Side-chain changes in a minibinder against JmjC domain-containing protein 8

The target was isoform 2 of JmjC domain-containing protein 8, possibly a single domain of it: MAPASRLLALWALAAVALPGSGAEGDGGWYAFVRPVILQGLTDNSRFRALCSRDRLLASFGDRVVRLSTANTYSYHKVDLPFQEYVEQLLHPQDPTSLGNDTLYFFGDNNFTEWASLFRHYSPPPFGLLGTAPAYSFGIAGAGSGVPFHWHGPGYSEVIYGRKRWFLYPPEKTPEFHPNKTTLAWLRDTYPALPPSARPLECTIRAGEVLYFPDRWWHATLNLDTSVFISTFLG

The starting binder was: MKIKAPNGKEVEVPDEDAEELIKLIKENDADPVLLIDKDGNIARIFQLDDGELAIIGYDGEEIDNIEDYKKVLVREVR

The predicted pose of the binder on its target:
Amino acid sequence: MAPASRLLALWALAAVALPGSGAEGDGGWYAFVRPVILQGLTDNSRFRALCSRDRLLASFGDRVVRLSTANTYSYHKVDLPFQEYVEQLLHPQDPTSLGNDTLYFFGDNNFTEWASLFRHYSPPPFGLLGTAPAYSFGIAGAGSGVPFHWHGPGYSEVIYGRKRWFLYPPEKTPEFHPNKTTLAWLRDTYPALPPSARPLECTIRAGEVLYFPDRWWHATLNLDTSVFISTFLG
Amino acid sequence: MKIKAPNGKEVEVPDEDAEELIKLIKENDADPVLLIDKDGNIARIFQLDDGELAIIGYDGEEIDNIEDYKKVLVREVR
């Protein structure tokens, strides 16, 4: 284990060594090998003020938004007015009825129509050289969340509420069923996991940013009705 | 106060600033604390097992004032 610990200490230096930039130690970006919570990285107090329920409804209530059945591997889309989502569908989820039909606002953002909001978002300053980051903004009720999946590295920031994360390294495929929500998995599978099969876990809150490395498995659970935004690096 | 750097070097940091860094580490379970300058360069501050500080990713001989940096507290997910 000792040699691996020293190797982990060096990975930040590799991230700093940007092509055509200065010497080691004066580069611009940083990548972690493992998931970390970053406190103090961003200052999104203005963005947060604009993301209150009343402010979002006043600005975007009549706009059509695209929702998806993303609490499981269902991929159905439904378009409806944002005000209808907030007033009729955005509530704490009933665990006995949460499932394939539950609608979730995340990932299908219209950045042109919402530019007056998104121009106030200050993303994490760390990115991949030569790529523009992709953003996904979400608003979802307590008990909802995205089941285990993986993709390229990124960051997730909570603006309102609390979001619980479960993570596994790329080589440790989680035990889960694609038709089951994260809440169902937490109820039915998680308690019986042996210690060697348990995930890494955290809960992030307003002002905290989670970094997830490339290809790490993750599932999420909103503990409150939450507003959140993710930055995808590649 | 002198804090350890790679290659056998040391970096001079005002005693008050070193005390603040130790406080941030202990109070927040931070490992490391990042110091980010105006150009986006990142130095990492660690507390060693013996209580001394180490810095990685900083090439200077001294830090005049840690308030010149944005401080970011890093906590591992467990």

Nothing here was measured in an experiment; all structures and effects on binding are computational predictions.

1. The first variant, K70L/V72F/V74I, altered the binder's last strand. K70 had hydrogen-bonded to the backbone of target L41, V72 had rested against target L38 and L41, and V74 against target F32, V36 and L38. In this binder, the changes were predicted to reduce binding sharply. No reliable bound arrangement emerged. Leucine cannot supply lysine's side-chain hydrogen bond, and larger residues may have crowded the valine sites, but these effects could not be separated.

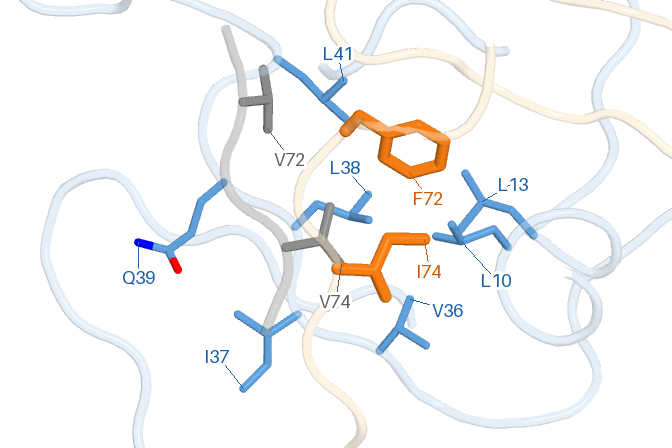
Binder changes V74I and V72F near target V36, L38 and L41, with old side chains in gray, new ones in orange and target residues in blue. The close-ups each come from a single predicted structure, whose polar contacts are dashed; only those that persist from model to model count as bonds in the text.

2. V74I/E76D/V77S was also made from the starting design. Besides V74, it replaced E76, which only grazed target R34, P35 and V36, and V77, which nestled among target P35, V36, I37, L200, E201 and C202. Given these changes, the binder was expected to bind far worse. Again, it could not be placed with confidence. A small, polar serine probably filled the V77 site poorly, although either companion change could have contributed.

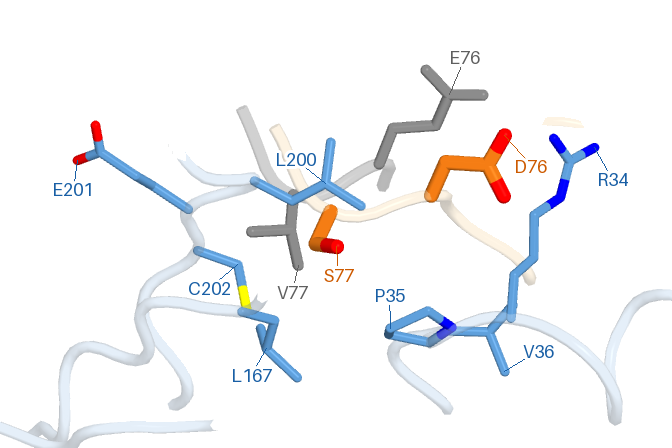
Binder changes V77S and E76D with target R34, P35, V36 and L200 to C202.

3. R44F replaced an arginine on the binder's fourth strand that had just brushed target L13. Following this change, the binder was predicted to bind much more tightly, and the variant became the incumbent. F44 lay against target A14, and the binder shifted its position. The target is rich in nonpolar residues here, so an aromatic ring probably suited it better than a charged group that is costly to take out of water.

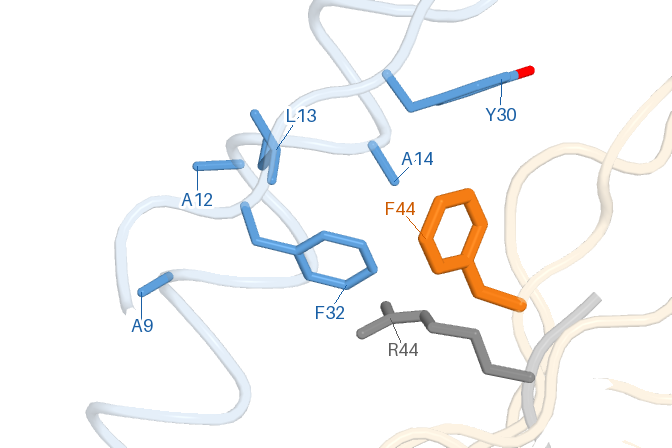
Binder change R44F with target A12, L13, A14, Y30 and F32.

4. F44T/L73E/V74I altered the ring that touched target A14, a leucine lying against target Q39, and the valine beside target F32, V36 and L38. The combination was computed to weaken binding greatly. The binder docked differently: T44 scarcely reached target L13, E73 kept only its backbone hydrogen bond to target Q39, and I74 contacted only target V36. Lost nonpolar packing was a plausible cause. V74I had now appeared in three much poorer variants, though never alone.

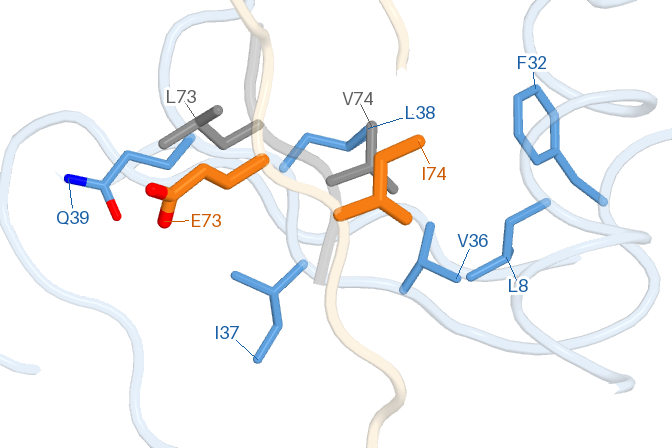
Binder changes V74I and L73E with target F32 and V36 to Q39.

5. I42Q put an amide in place of a fourth-strand isoleucine that had leaned on target F126. With this change, the binder was expected to bind about as well as the incumbent, which was retained. Q42 touched target L18 and hydrogen-bonded to the backbone of target L18 and P19. These contacts may have offset the lost one, or the position may simply have mattered little.

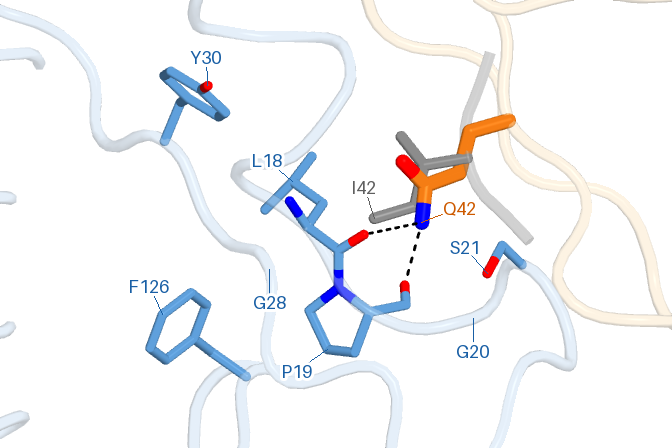
Binder change I42Q with target L18, P19, Y30 and F126.

6. D49E/L73I lengthened a loop aspartate that had no lasting contact with the target and reshaped the leucine beside target Q39. Afterwards, the binder was predicted to bind roughly as tightly as the incumbent, and neither change was kept. E49 found no steady partner, while I73 preserved the backbone hydrogen bond to target Q39 without the side-chain packing. That bond joins the main chains of two strands, which may explain why a similar side chain was tolerated.

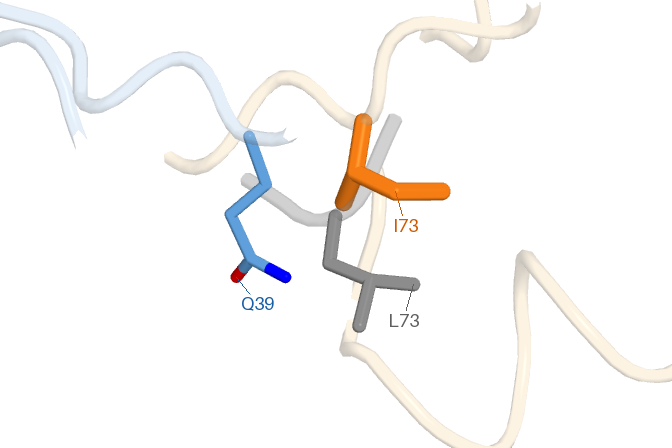
Binder change L73I beside target Q39.

7. L48V/V77N changed a leucine with no consistent target contact, along with the valine lodged between target P35 to I37 and L200 to C202. In this binder, the pair was predicted to reduce binding severely. The modelling yielded no dependable complex. As with serine earlier, a polar residue at binder position 77 probably mismatched a site suited to a compact hydrophobic group, although an effect of L48V could not be excluded.

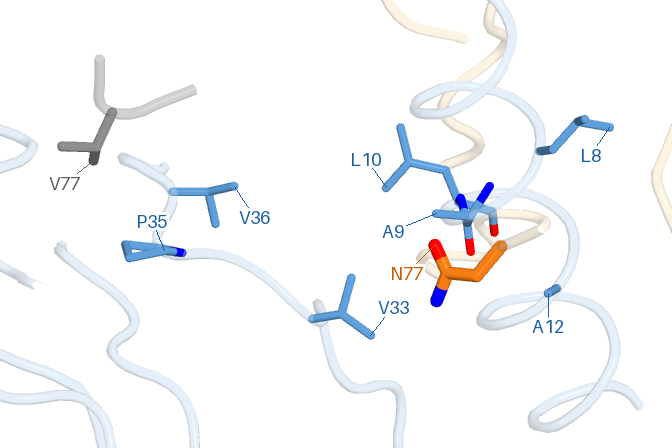
Binder change V77N, with the variant overlaid on the earlier design's pose, near target V33, P35 and V36.

8. L73I/E76I changed the leucine against target Q39 and a glutamate that, in the incumbent, formed a salt bridge with target R34. Given both changes, the binder was expected to bind better, and this variant became the incumbent. I73 kept both the packing and the backbone bond with target Q39. I76 pressed against target A9 and R34, and binder V77 gained a backbone hydrogen bond to target R34. Because L73I had made little difference alongside D49E, E76I was the likelier contributor. Isoleucine favors strands, and its packing may have been worth more than the salt bridge.

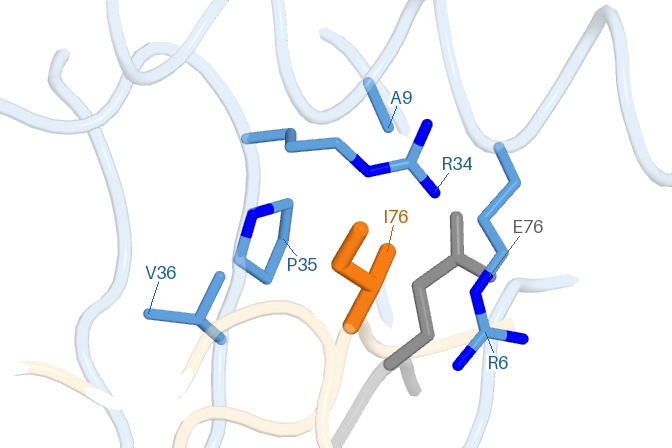
Binder change E76I with target R6, A9, R34, P35 and V36.

9. I73L/R75D restored the leucine beside target Q39 and replaced an arginine that had lain against target I37 and formed a salt bridge with target E208. Following these changes, the binder was computed to bind far less tightly. Both positions kept only their backbone hydrogen bonds, and new contacts from binder F44 to target F32 and binder I56 to target W11 did not make up the difference. Aspartate forms strands poorly and may have been repelled by target E208, making it the stronger suspect.

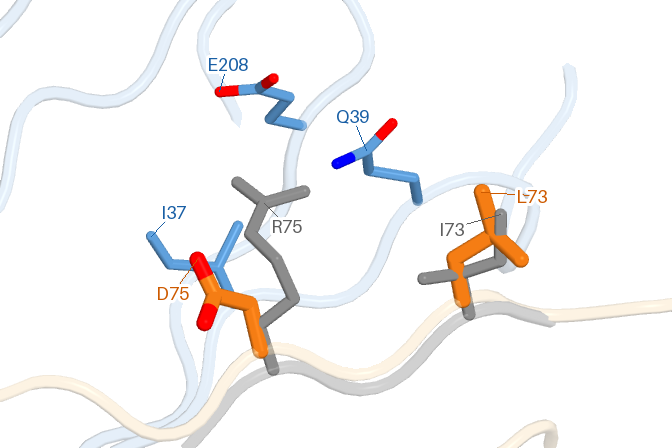
Binder changes R75D and I73L with target I37, Q39 and E208.

10. G40L/I56Y/I73N replaced a glycine that skimmed target G27, an isoleucine without a steady target partner, and the isoleucine against target Q39. Together, the changes were predicted to reduce binding markedly. The binder moved, bringing L40 against target P125 and binder I36 against target F126, while Y56 made no lasting contact. N73 retained only the backbone bond, and binder I76 lost its packing on target R34. Asparagine may have weakened the pairing strand, or replacing glycine may have strained the fold.

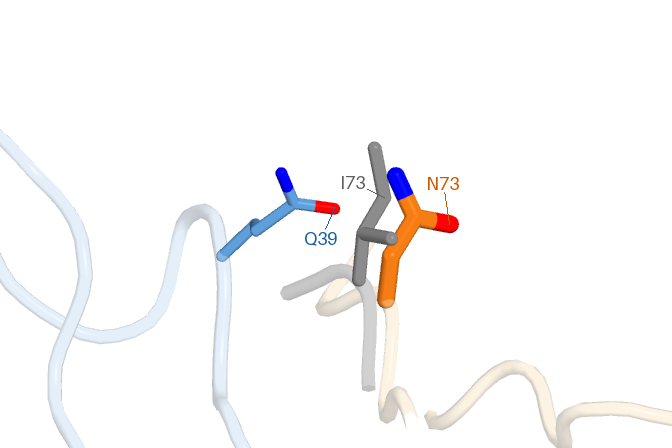
Binder change I73N beside target Q39.

11. I42Q/I56L revisited the isoleucine on target F126 and the fifth-strand isoleucine that lacked a regular contact. Given this pair, the binder was expected to bind much as before, so the incumbent stayed. Q42 had no stable partner this time, whereas L56 reached target L10, binder F46 met target L13, and binder L48 met target R6. The contacts did not explain the unchanged outcome, but position 42 again appeared tolerant.

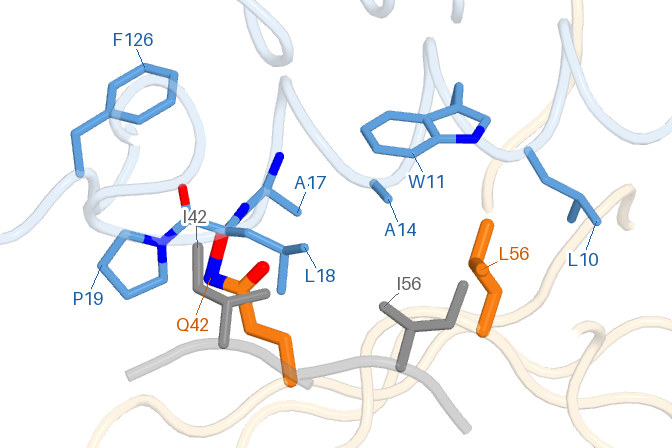
Binder changes I42Q and I56L with target L10, W11, L18, P19 and F126.

12. P32A/L34M/R75K altered two residues on the binder's third strand and one on its last. P32 had touched target L10 and L13, L34 had no steady contact, and R75 had engaged target I37 and E208. Following these changes, the binder was predicted to bind more tightly, and the variant became the incumbent. In a shifted pose, A32 lost its contacts, M34 reached target F126, and K75 kept only the backbone bond to target I37. Binder F44 now packed against target F32, and binder V72 against target G40. The added packing may have helped, though no single change could be credited. The salt bridge to target E208 was apparently dispensable.

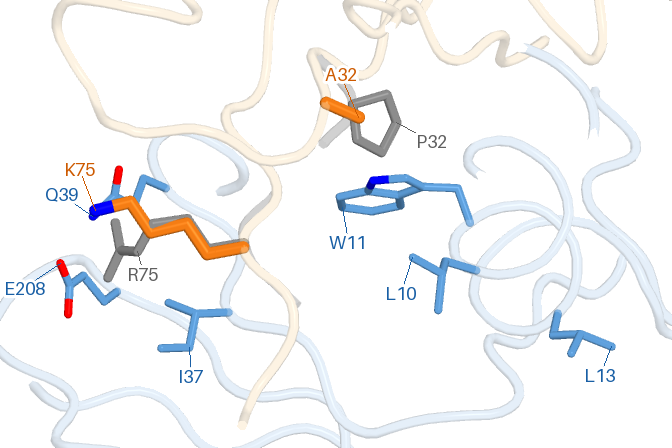
Binder changes R75K and P32A with target L10, L13, I37, Q39 and E208.

13. N41T replaced a fourth-strand asparagine that had only fleeting contact with target G25. In this binder, the change was predicted to leave binding essentially unaltered, and it was not kept. The pose shifted, and T41 made no consistent contact. The position probably lay too near the margin of the interface to matter much.

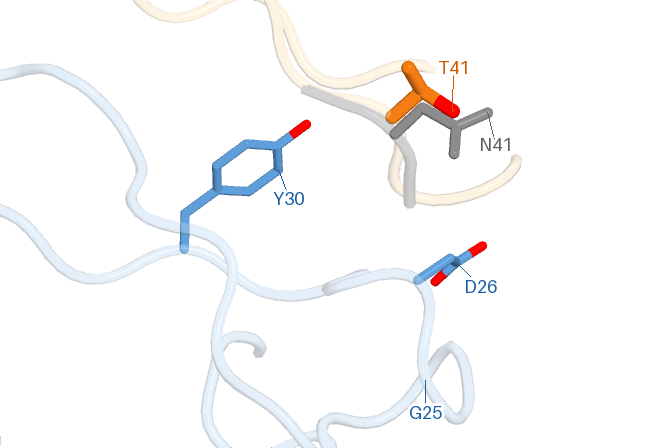
Binder change N41T with target G25, D26 and Y30.

14. V72Y/I73L changed the valine seated against target L38, G40 and L41 and the isoleucine against target Q39. With these changes, the binder was expected to bind much worse. L73 preserved the contacts with target Q39. Y72 touched target G40 and L41 and hydrogen-bonded to the latter's backbone, but it lost target L38, and binder K70 lost its own bond to target L41. The ring was probably too bulky for the site, consistent with the earlier variant containing V72F.

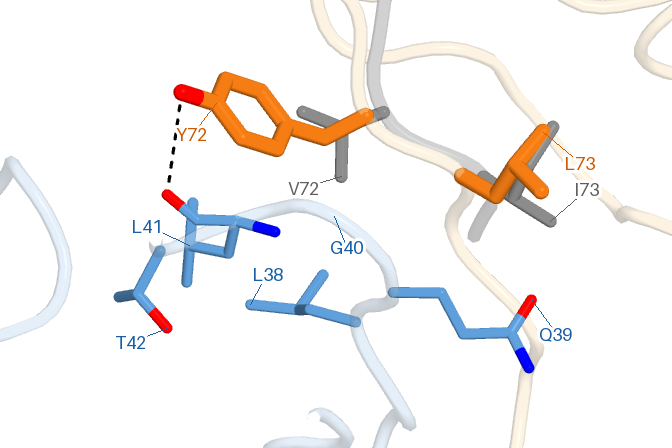
Binder changes V72Y and I73L with target L38 to T42.

15. F44I/I76M replaced the ring lying on target V16 and F32 and an isoleucine that by now only brushed target R34 to V36. Following these changes, the binder was computed to bind about as tightly as the incumbent, which remained. As the pose shifted, I44 held on to target F32 and M76 met target A12. Binder M34 gained target F32 and binder K75 gained target Q39, while binder I42 lost target Y30. Both positions seemed to need nonpolar character more than one exact shape.

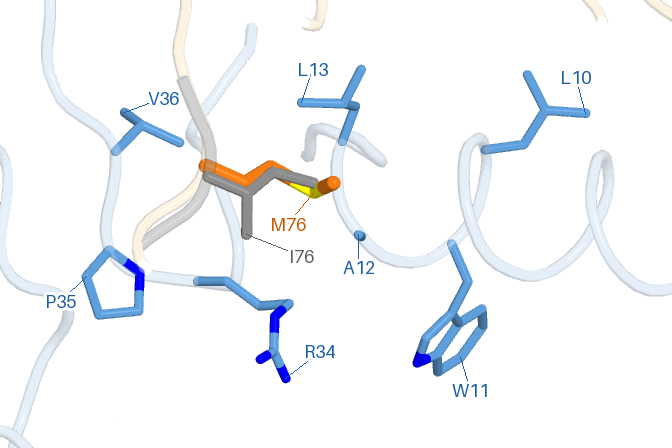
Binder change I76M with target A12, R34, P35 and V36.

The best design was variant 12, which carried P32A/L34M/R44F/L73I/R75K/E76I and was predicted, with a confidently modelled interface, to bind far better than the starting binder: MKIKAPNGKEVEVPDEDAEELIKLIKENDADAVMLIDKDGNIAFIFQLDDGELAIIGYDGEEIDNIEDYKKVIVKIVR

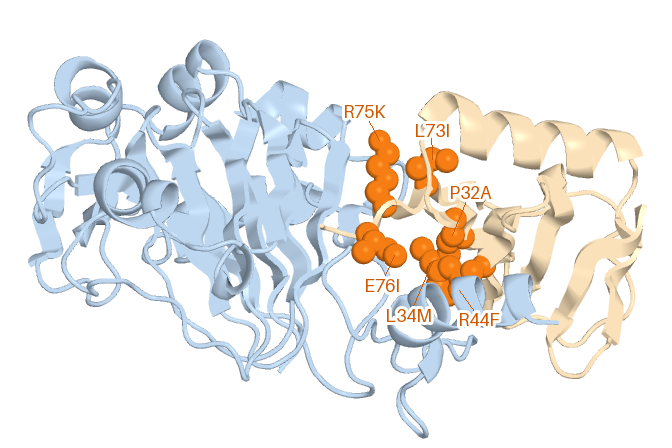
The final complex, with the target in pale blue, the binder in pale orange and side chains that differ from the start as orange spheres.

For this target, the predictions favored a binder strand paired with the target's own, through backbone hydrogen bonds from binder positions 73, 75 and 77 to target Q39, I37 and P35. Binder K70 and R78 secured the ends at target L41 and E201. The preferred side chains were valine at 72 and 74, against target V36, L38 and L41, and valine at 77, between target P35 and L200 to C202. Isoleucine or leucine served at 73, lysine or arginine at 75, and a nonpolar residue at 76.

Beside that strand, the clearest predicted gain came from a hydrophobic residue at binder position 44, which finally faced target V16 and F32. Binder M34 and I42 covered target F126, and binder D49 formed a salt bridge with target R6, though none was shown to be essential. The predictions argued against aromatic residues at 72, isoleucine at 74, polar residues at 44, 73 or 77, and aspartate at 75, with the caution that most of these were tried only alongside other changes.